# A three-helix minibinder against a Streptomyces AfsR/SARP regulator

The starting design is a 66-residue minibinder that lays two of its three helices against an AfsR/SARP family transcriptional regulator from Streptomyces, or possibly one domain of it. All structures and binding effects here are predictions from computer-built interfaces, not measurements.

Target: AITSTPGGYRLAATEDDVDLYVFERLVHEGTAALTADDAAHAARVLTEALALWRGPALADLPDRTAATRADALHLEATRARIDADLRLGRAHTVVPRLTELTTAHPYDEPLHALLIRALRDTGRSADALAAYETARRALSEGLGTDPGPQLRALHAELLTEPPEPTPPSQPTESRPAEDRNTDNARP

Starting design: SYSDEEIRAFINGVEEIIKSIKSKNKVKRLLKLLRLLEKAMKAKDEKKEDQAIFNIFSLLAQVRNQ

Predicted structure:
């Protein structure tokens, strides 16, 4: 929380009276590292940033608007940390958390994009398409808007990939007893 | 909960920020969220007020990187 002191404001109930400034700096460093495609650095600094966050301490901010802004910044840090995990090849570990986050924040297009990427990266392309439709519907019903460029680009990528083959439908081995006596005419 | 004066001041501040935002999609989303906030104020629905304010701050954080 922020308390009024002769020297200014600081987070109440913490041992570090600059925790909010340090948190904001680390978040900005982490997002800059993602922009520079340095996911390992981003993961390190965002882990440090999130470790400063203890929930109730920021709930003591002196006005409600400042507390709400701090919570939104915490979500930004959470998104960036997950993005770093995706870039480091850890997609399967983040899907449950992203499912919770997109449910809690149905208008957050970057969260939906992260979930779609995670599902794609784990080979769950049908689920990724369903997640896009869920996001599109939430934006349309809640805000009257269409998905933005990031979500549309992901959707287009999913649609231009070939459907995953269904191994049990592979005809080359399905009827050896019938001998088919012709070449494998199935594509 | 937020007083009406606090929410009005917040709305005015967001409207000033919108003038400098380049993304048309984000401006449209911000304007809709402001309408939802005003609707929640009229209904005295504190939960929807909080949700709208949170979503506005979250979207403004995304704009910071434009």
């Amino acid at each position: 929380a922020i308390t009024s002191t002769p020297g200014g404001y600081r987070l109440a109930a913490t041992e570090d009276d600059v925790d909010l400034y340090v948190f904001e700096r680390l978040v900005h460093e982490g997002t800059a590292a993602l922009t520079a495609d340095d996911a390992a650095h981003a993961a390190r600094v965002l882990t440090e940033a999130l470790a400063l966050w203890r929930g109730p301490a920021l709930a003591d901010l002196p006005d409600r608007t400042a507390a709400t802004r701090a919570d939104a910044l915490h979500l930004e840090a959470t998104r960036a940390r997950i993005d770093a995990d995706l870039r480091l090849g850890r997609a399967h570990t983040v899907v449950p958390r992203l499912t919770e986050l997109t449910t809690a924040h149905p208008y957050d297009e970057p969260l939906h994009a992260l979930l779609i990427r995670a599902l794609r990266d784990t080979g769950r392309s049908a689920d990724a398409l369903a997640a896009y439709e869920t996001a599109r519907r939430a934006l349309s019903e809640g805000l009257g808007t269409d998905p933005g460029p990031q979500l549309r680009a992901l959707h287009a990528e999913l649609l231009t990939e070939p459907p995953e083959p269904t191994p049990p439908s592979q005809p080359t081995e399905s009827r050896p007893a019938e001998d088919r006596n012709t070449d494998n005419a199935r594509p | 909960s937020y007083s009406d004066e606090e929410i009005r001041a917040f709305i005015n501040g967001v409207e000033e920020i919108i003038k400098s935002i380049k993304s048309k999609n984000k401006v449209k989303r911000l304007l809709k969220l402001l309408r939802l906030l005003e609707k929640a104020m009229k209904a005295k629905d504190e939960k929807k007020e909080d949700q709208a304010i949170f979503n506005i701050f979250s979207l403004l954080a995304q704009v910071r990187n434009q």

On the binder's helix 3, I53, F54 and F57 rest along the target helix bearing T65, T68 and A72, while D50 forms a salt bridge with target R64. Binder Y2 joins them from the N terminus. Helix 2 covers a second patch, where binder K28, R29, K32 and L33 gather around target L143 and T145, and R29 pairs with target E109. Each design is made from, and compared with, the best so far, called the parent.

## Along helix 3

The first design swaps R to G at position 64, near the binder's C terminus, and predicted binding is unchanged. Neither side chain keeps a steady hold on the target. The pose shifts and binder R29 leaves target T145, with no net effect, so the parent stays.

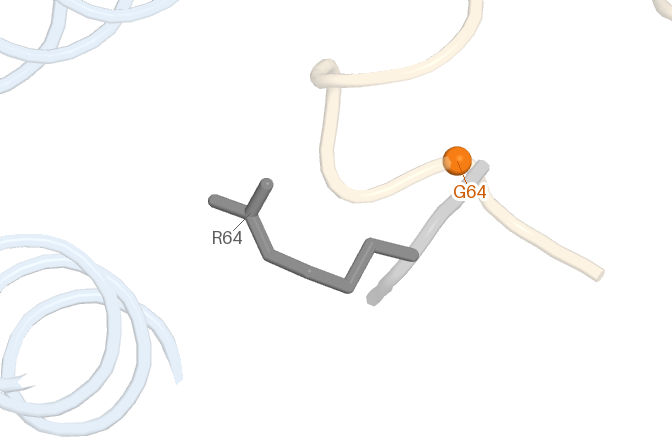
R to G at binder position 64, with the old binder laid onto the new pose and no target residue near enough to draw; close-ups show old side chains in gray, new ones in orange and target residues in blue. In every panel, a dashed line is a polar contact in that particular model; some don't hold up in repeat predictions, and the text doesn't count them.

Three swaps come together in helix 3: N to Q at position 55, F to H at position 57 and R to P at position 64. The design is predicted to bind worse, has no reliable pose and is dropped. Binder F57 had covered target T65, T68 and R69, while N55 only grazed target Y107. A smaller, polar ring may cover that surface poorly, and proline may disturb the helix, but the effects cannot be separated.

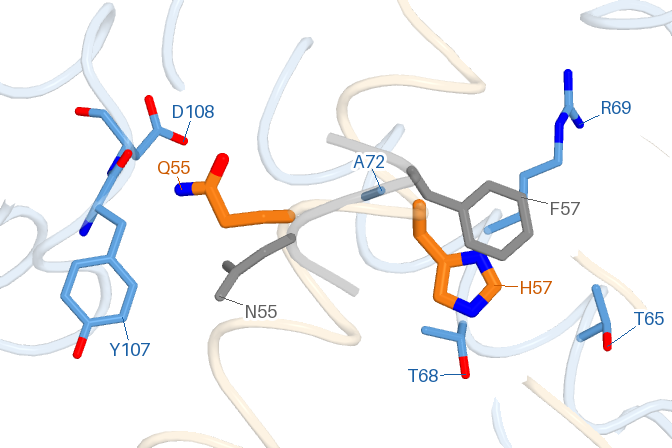
F to H at position 57 and N to Q at position 55, with target T65, T68, R69, A72, Y107 and D108.

D to E at position 50, earlier in the same helix, is predicted to strengthen binding. The contacts do not readily explain this: the salt bridge to target R64 disappears, although binder S1 gains a backbone hydrogen bond to that arginine. Glutamate generally suits helices better than aspartate, which may contribute. This design becomes the parent.

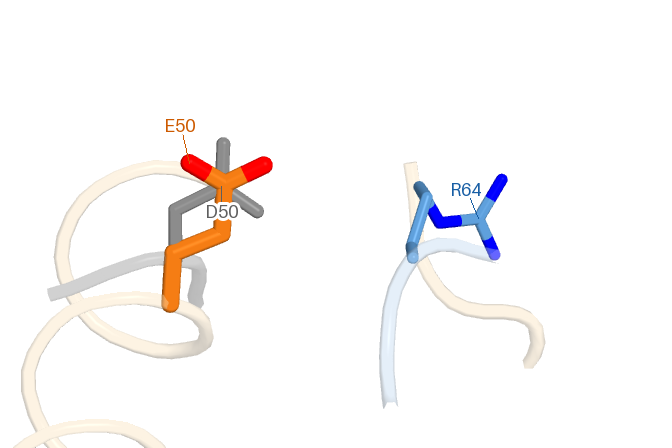
D to E at position 50, with target R64.

## The N terminus and helices 1 and 2

The next design combines S to K at position 1 with two helix 2 swaps, R to Y at position 29 and K to L at position 32. Predicted binding is reduced, and its placement is uncertain. In the parent, S1 bonds to target R64, R29 pairs with target E109 and K32 leans on target T145. Tyrosine cannot keep that salt bridge, and lysine at the terminus might be repelled by the arginine, though no swap can be singled out. None is kept.

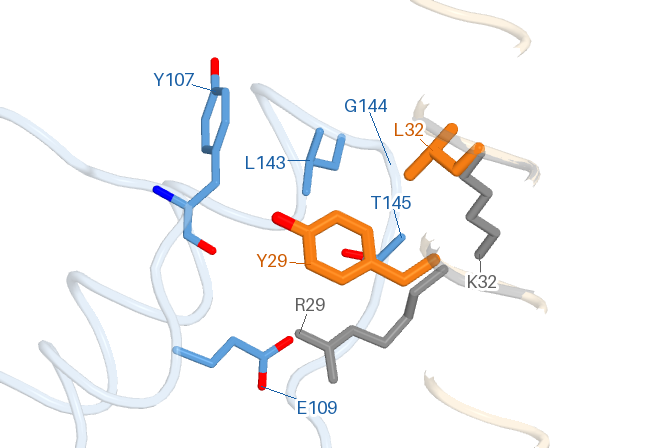
R to Y at position 29 and K to L at position 32, laid onto the parent's pose, with target Y107, E109, L143, G144 and T145.

With F to Y at position 10, in helix 1, predicted binding is much weaker. F10 has no lasting target contact, and the new design finds no dependable pose. The added hydroxyl may upset the binder's own core, but the interface offers no explanation. F10 stays.

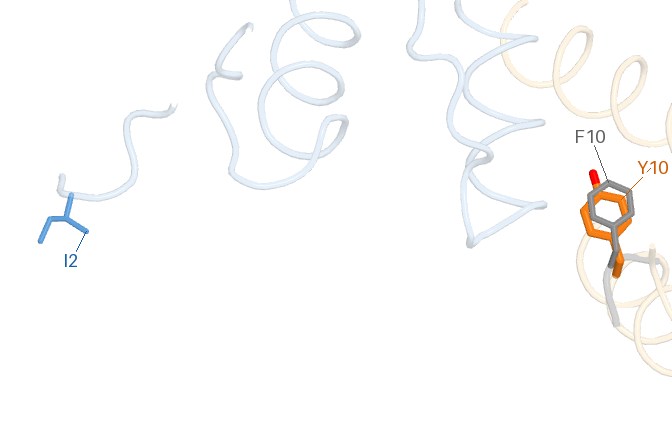
F to Y at position 10, with target I2.

## The middle of helix 3

Swapping S to N at position 58 gives a better predicted binder. Serine hydrogen-bonds to target R79, and asparagine keeps that bond while adding one to target D108. An amide can both accept and donate hydrogen bonds, which plausibly suits a spot between opposite charges. N58 is carried forward.

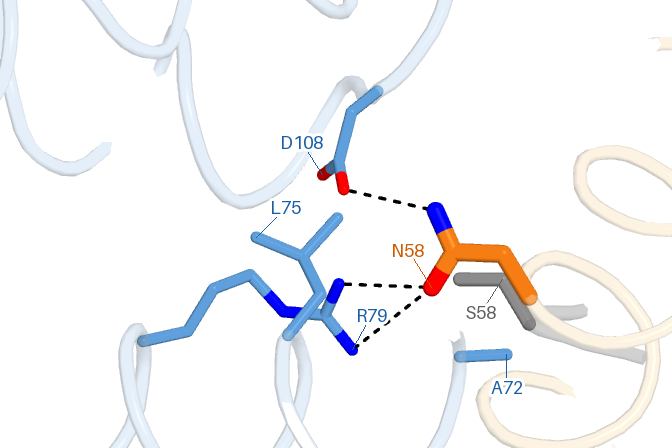
S to N at position 58, with target A72, L75, R79 and D108.

N to Y at position 58 is predicted to weaken binding sharply. No trustworthy pose remains to show what replaces the bonds to target R79 and D108. A large ring is probably too bulky for this polar site, and the parent keeps asparagine.

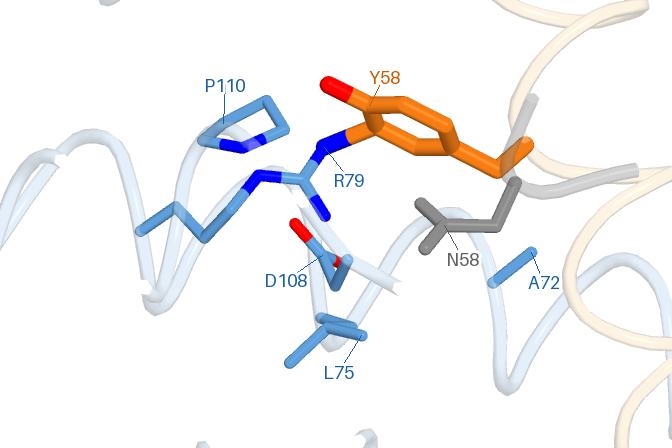
N to Y at position 58, with target A72, L75, R79, D108 and P110.

Predicted binding is improved by I to M at position 53. Isoleucine sits against target T68, whereas the longer, unbranched methionine reaches target T65. Binder R29 also gains contact with target L139 and a hydrogen bond to T145, although binder E6 comes near the like-charged target D63. The flexible side chain may let both helices settle more comfortably. This is the new parent.

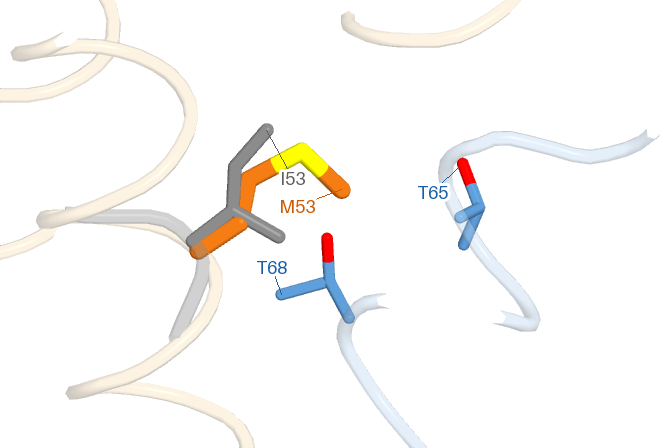
I to M at position 53, with target T65 and T68.

## Helix 2 and the target's T145 loop

One design makes three swaps along helix 2: N to R at position 25, R to Q at position 29 and L to M at position 36. It is predicted to bind better and becomes the parent.

Binder N25 had only a hydrogen bond to the backbone of target D146. Arginine keeps it, stretches along target T145, P147 and G148, and forms a salt bridge with E109, despite lying close to target R152. Binder Q29 trades its predecessor's salt bridge for a hydrogen bond to E109 and stays with L143 and T145, but gives up L139 and D146. M36 just brushes target G142, and binder R64 loses contacts it had by now made with target H28 and E76. Moving the positive charge one turn along the helix seems to cover the loop more fully, but the gain belongs to the three swaps together.

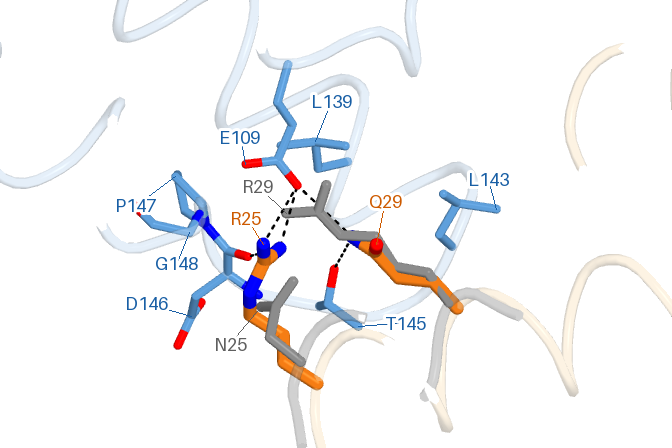
R to Q at position 29 and N to R at position 25, with target E109, L139, L143, T145, D146, P147 and G148.

## The rim and the patch around target L143

Y to I at position 2 leaves predicted binding about the same. Tyrosine lies against target R64 and T65 and hydrogen-bonds to T68, and isoleucine retains none of this. Binder E50 also moves away from the like-charged target D71, which may offset the loss, or these terminal contacts may simply matter little. The parent keeps Y2.

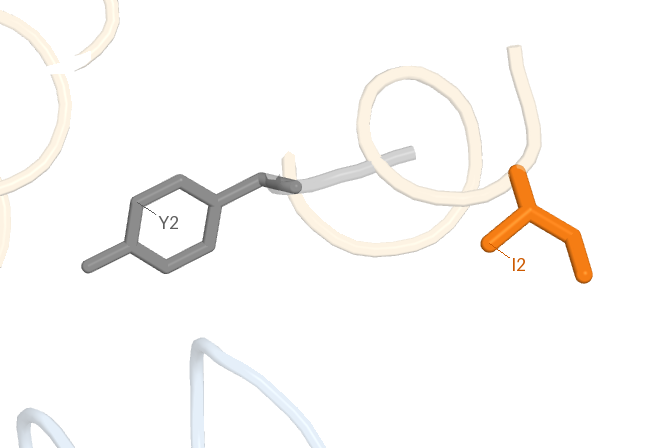
Y to I at position 2, with the old binder laid onto the new pose and no target residue near enough to draw.

After L to M at position 33, in helix 2, predicted binding is unchanged. Methionine keeps leucine's contact with target L143 and extends to Y107, while binder R64 and N65 engage target E76. The extra contacts bring no clear benefit, and the swap is left behind.

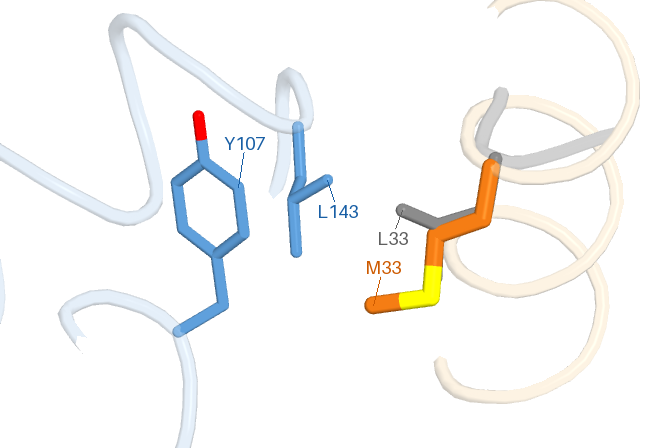
L to M at position 33, with target Y107 and L143.

R to D at position 8 is predicted to bind much as the parent does. Neither residue at this helix 1 position engages the target, which probably explains why reversing the charge is tolerated. Binder R64 again pairs with target E76, and the parent stands.

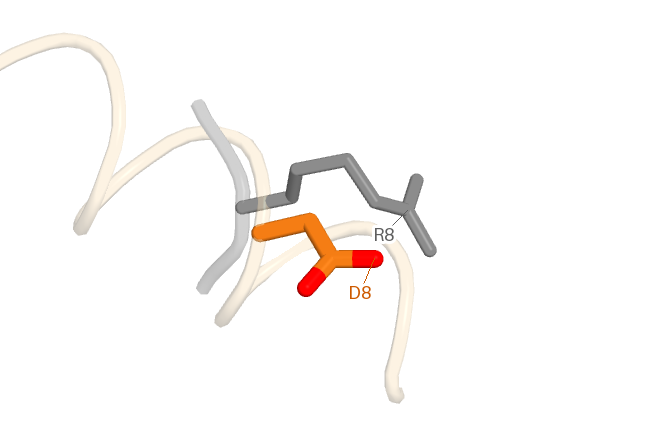
R to D at position 8, with no target residue near enough to draw.

L to F at position 33 makes neither a better nor a poorer predicted binder. Like methionine, the ring touches both target L143 and Y107. The site appears to accept several hydrophobic shapes without rewarding the extra reach, so L33 remains.

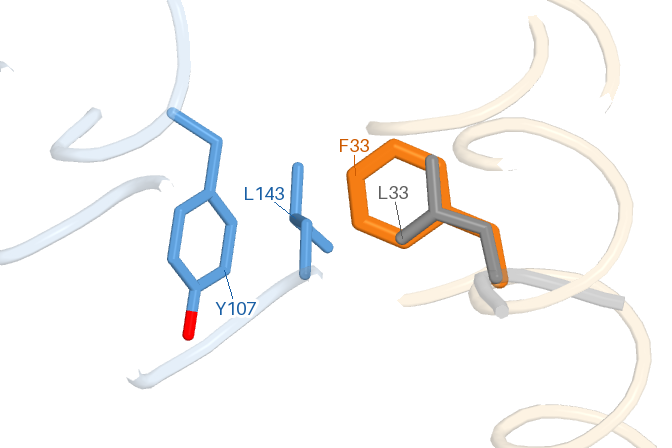
L to F at position 33, with target Y107 and L143.

## Polar positions across the binder

Predicted binding holds steady with E to R at position 50. In the current parent, E50 does form a salt bridge with target R64, but it also sits near target D71. Arginine loses both the attraction and the repulsion, and only skims target T68. The two may cancel, suggesting that charge here is not decisive. E50 stays.

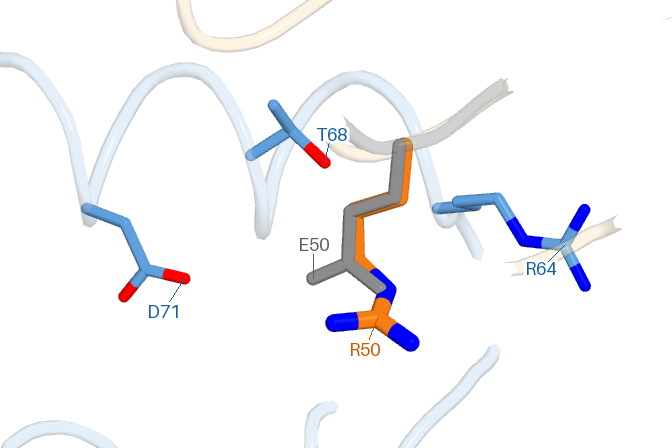
E to R at position 50, with target R64, T68 and D71.

The next design alters each helix: S to G at position 20, R to E at position 35 and Q to K at position 51. Together they leave predicted binding unchanged. None of the old residues holds the target, and among the new ones only K51 comes within a light touch, at target A104. These positions seem peripheral, and the swaps are not adopted.

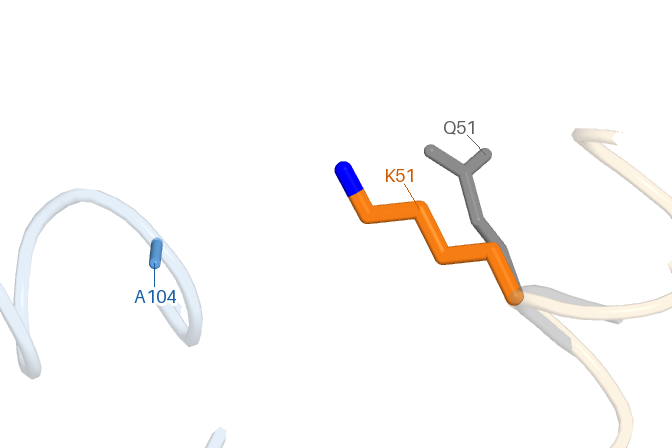
Q to K at position 51, with target A104.

Q to W at position 29, in helix 2, yields a far poorer predicted binder. Tryptophan lies against target E109, L139 and L143 but loses glutamine's hydrogen bonds to E109 and T145. Binder R25 also comes off target T145 and P147, and binder K28 loses its bond to the G144 backbone. New bonds from binder K32 to the L143 backbone and from binder R64 to E76 do not compensate. The bulky ring probably pries its neighbours away from the loop, and Q29 is retained.

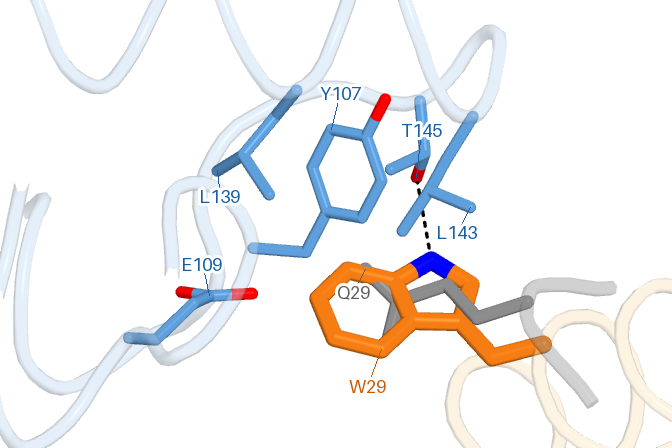
Q to W at position 29, with target Y107, E109, L139, L143 and T145.

For E to Q at position 46, early in helix 3, predicted binding is no different. Glutamate makes only glancing contact with target R64 and glutamine makes no steady contact, so the charge apparently contributes little. The parent is kept.

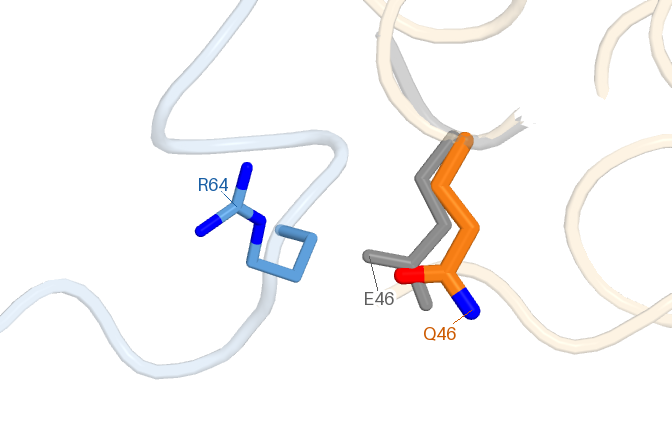
E to Q at position 46, with target R64.

N to S at position 58 restores the starting residue, and predicted binding is about equal to the parent's. The hydrogen bonds to target R79 and D108 give way to light contact with those residues and A72, while binder R64 pairs with target E76. Asparagine's earlier advantage may therefore depend on the surrounding sequence. N58 stays.

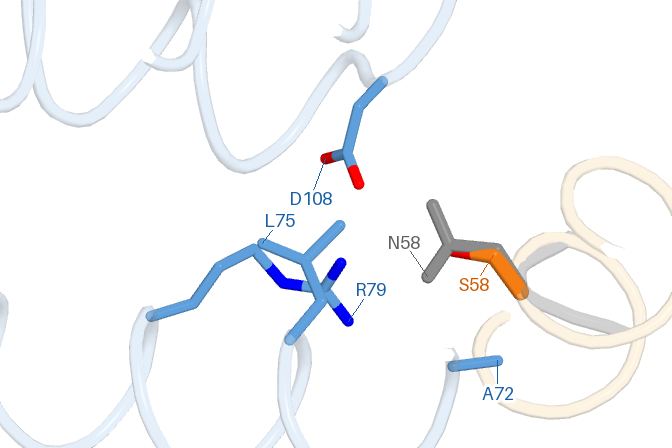
N to S at position 58, with target A72, L75, R79 and D108.

## The whole interface

The best design overall carries R25, Q29, M36, E50, M53 and N58. It is predicted to bind far better than the start, with a confidently modelled interface.

Final design: SYSDEEIRAFINGVEEIIKSIKSKRKVKQLLKLLRMLEKAMKAKDEKKEEQAMFNIFNLLAQVRNQ

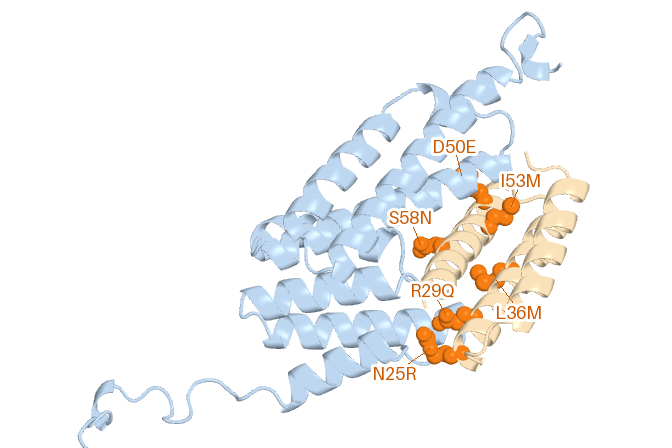
The final complex, with the target in pale blue, the binder in pale orange and side chains that differ from the start as orange spheres.

The predictions favor a binder that covers two patches. Against the target helix running through T65 to L75, helix 3 presents a hydrophobic face: flexible methionine at binder position 53 and phenylalanines at 54 and 57, though neither ring was tested alone. Beside them, position 58 suits a small polar residue, asparagine or serine, facing target R79 and D108.

At target E109 and the T145 loop, the favored arrangement, introduced together with M36, is arginine at binder position 25 and a slender hydrogen-bonding residue such as glutamine at 29, with K28 and K32 alongside. Position 33 accepts leucine, methionine or phenylalanine against target L143. At position 50, glutamate is favored over aspartate, and arginine does about as well.

The swaps to avoid, according to the predictions, are large aromatics at binder positions 29 and 58, and tyrosine in place of F10. Changes at the rim or away from the interface, such as those at positions 2, 8 and 46, are expected to offer little.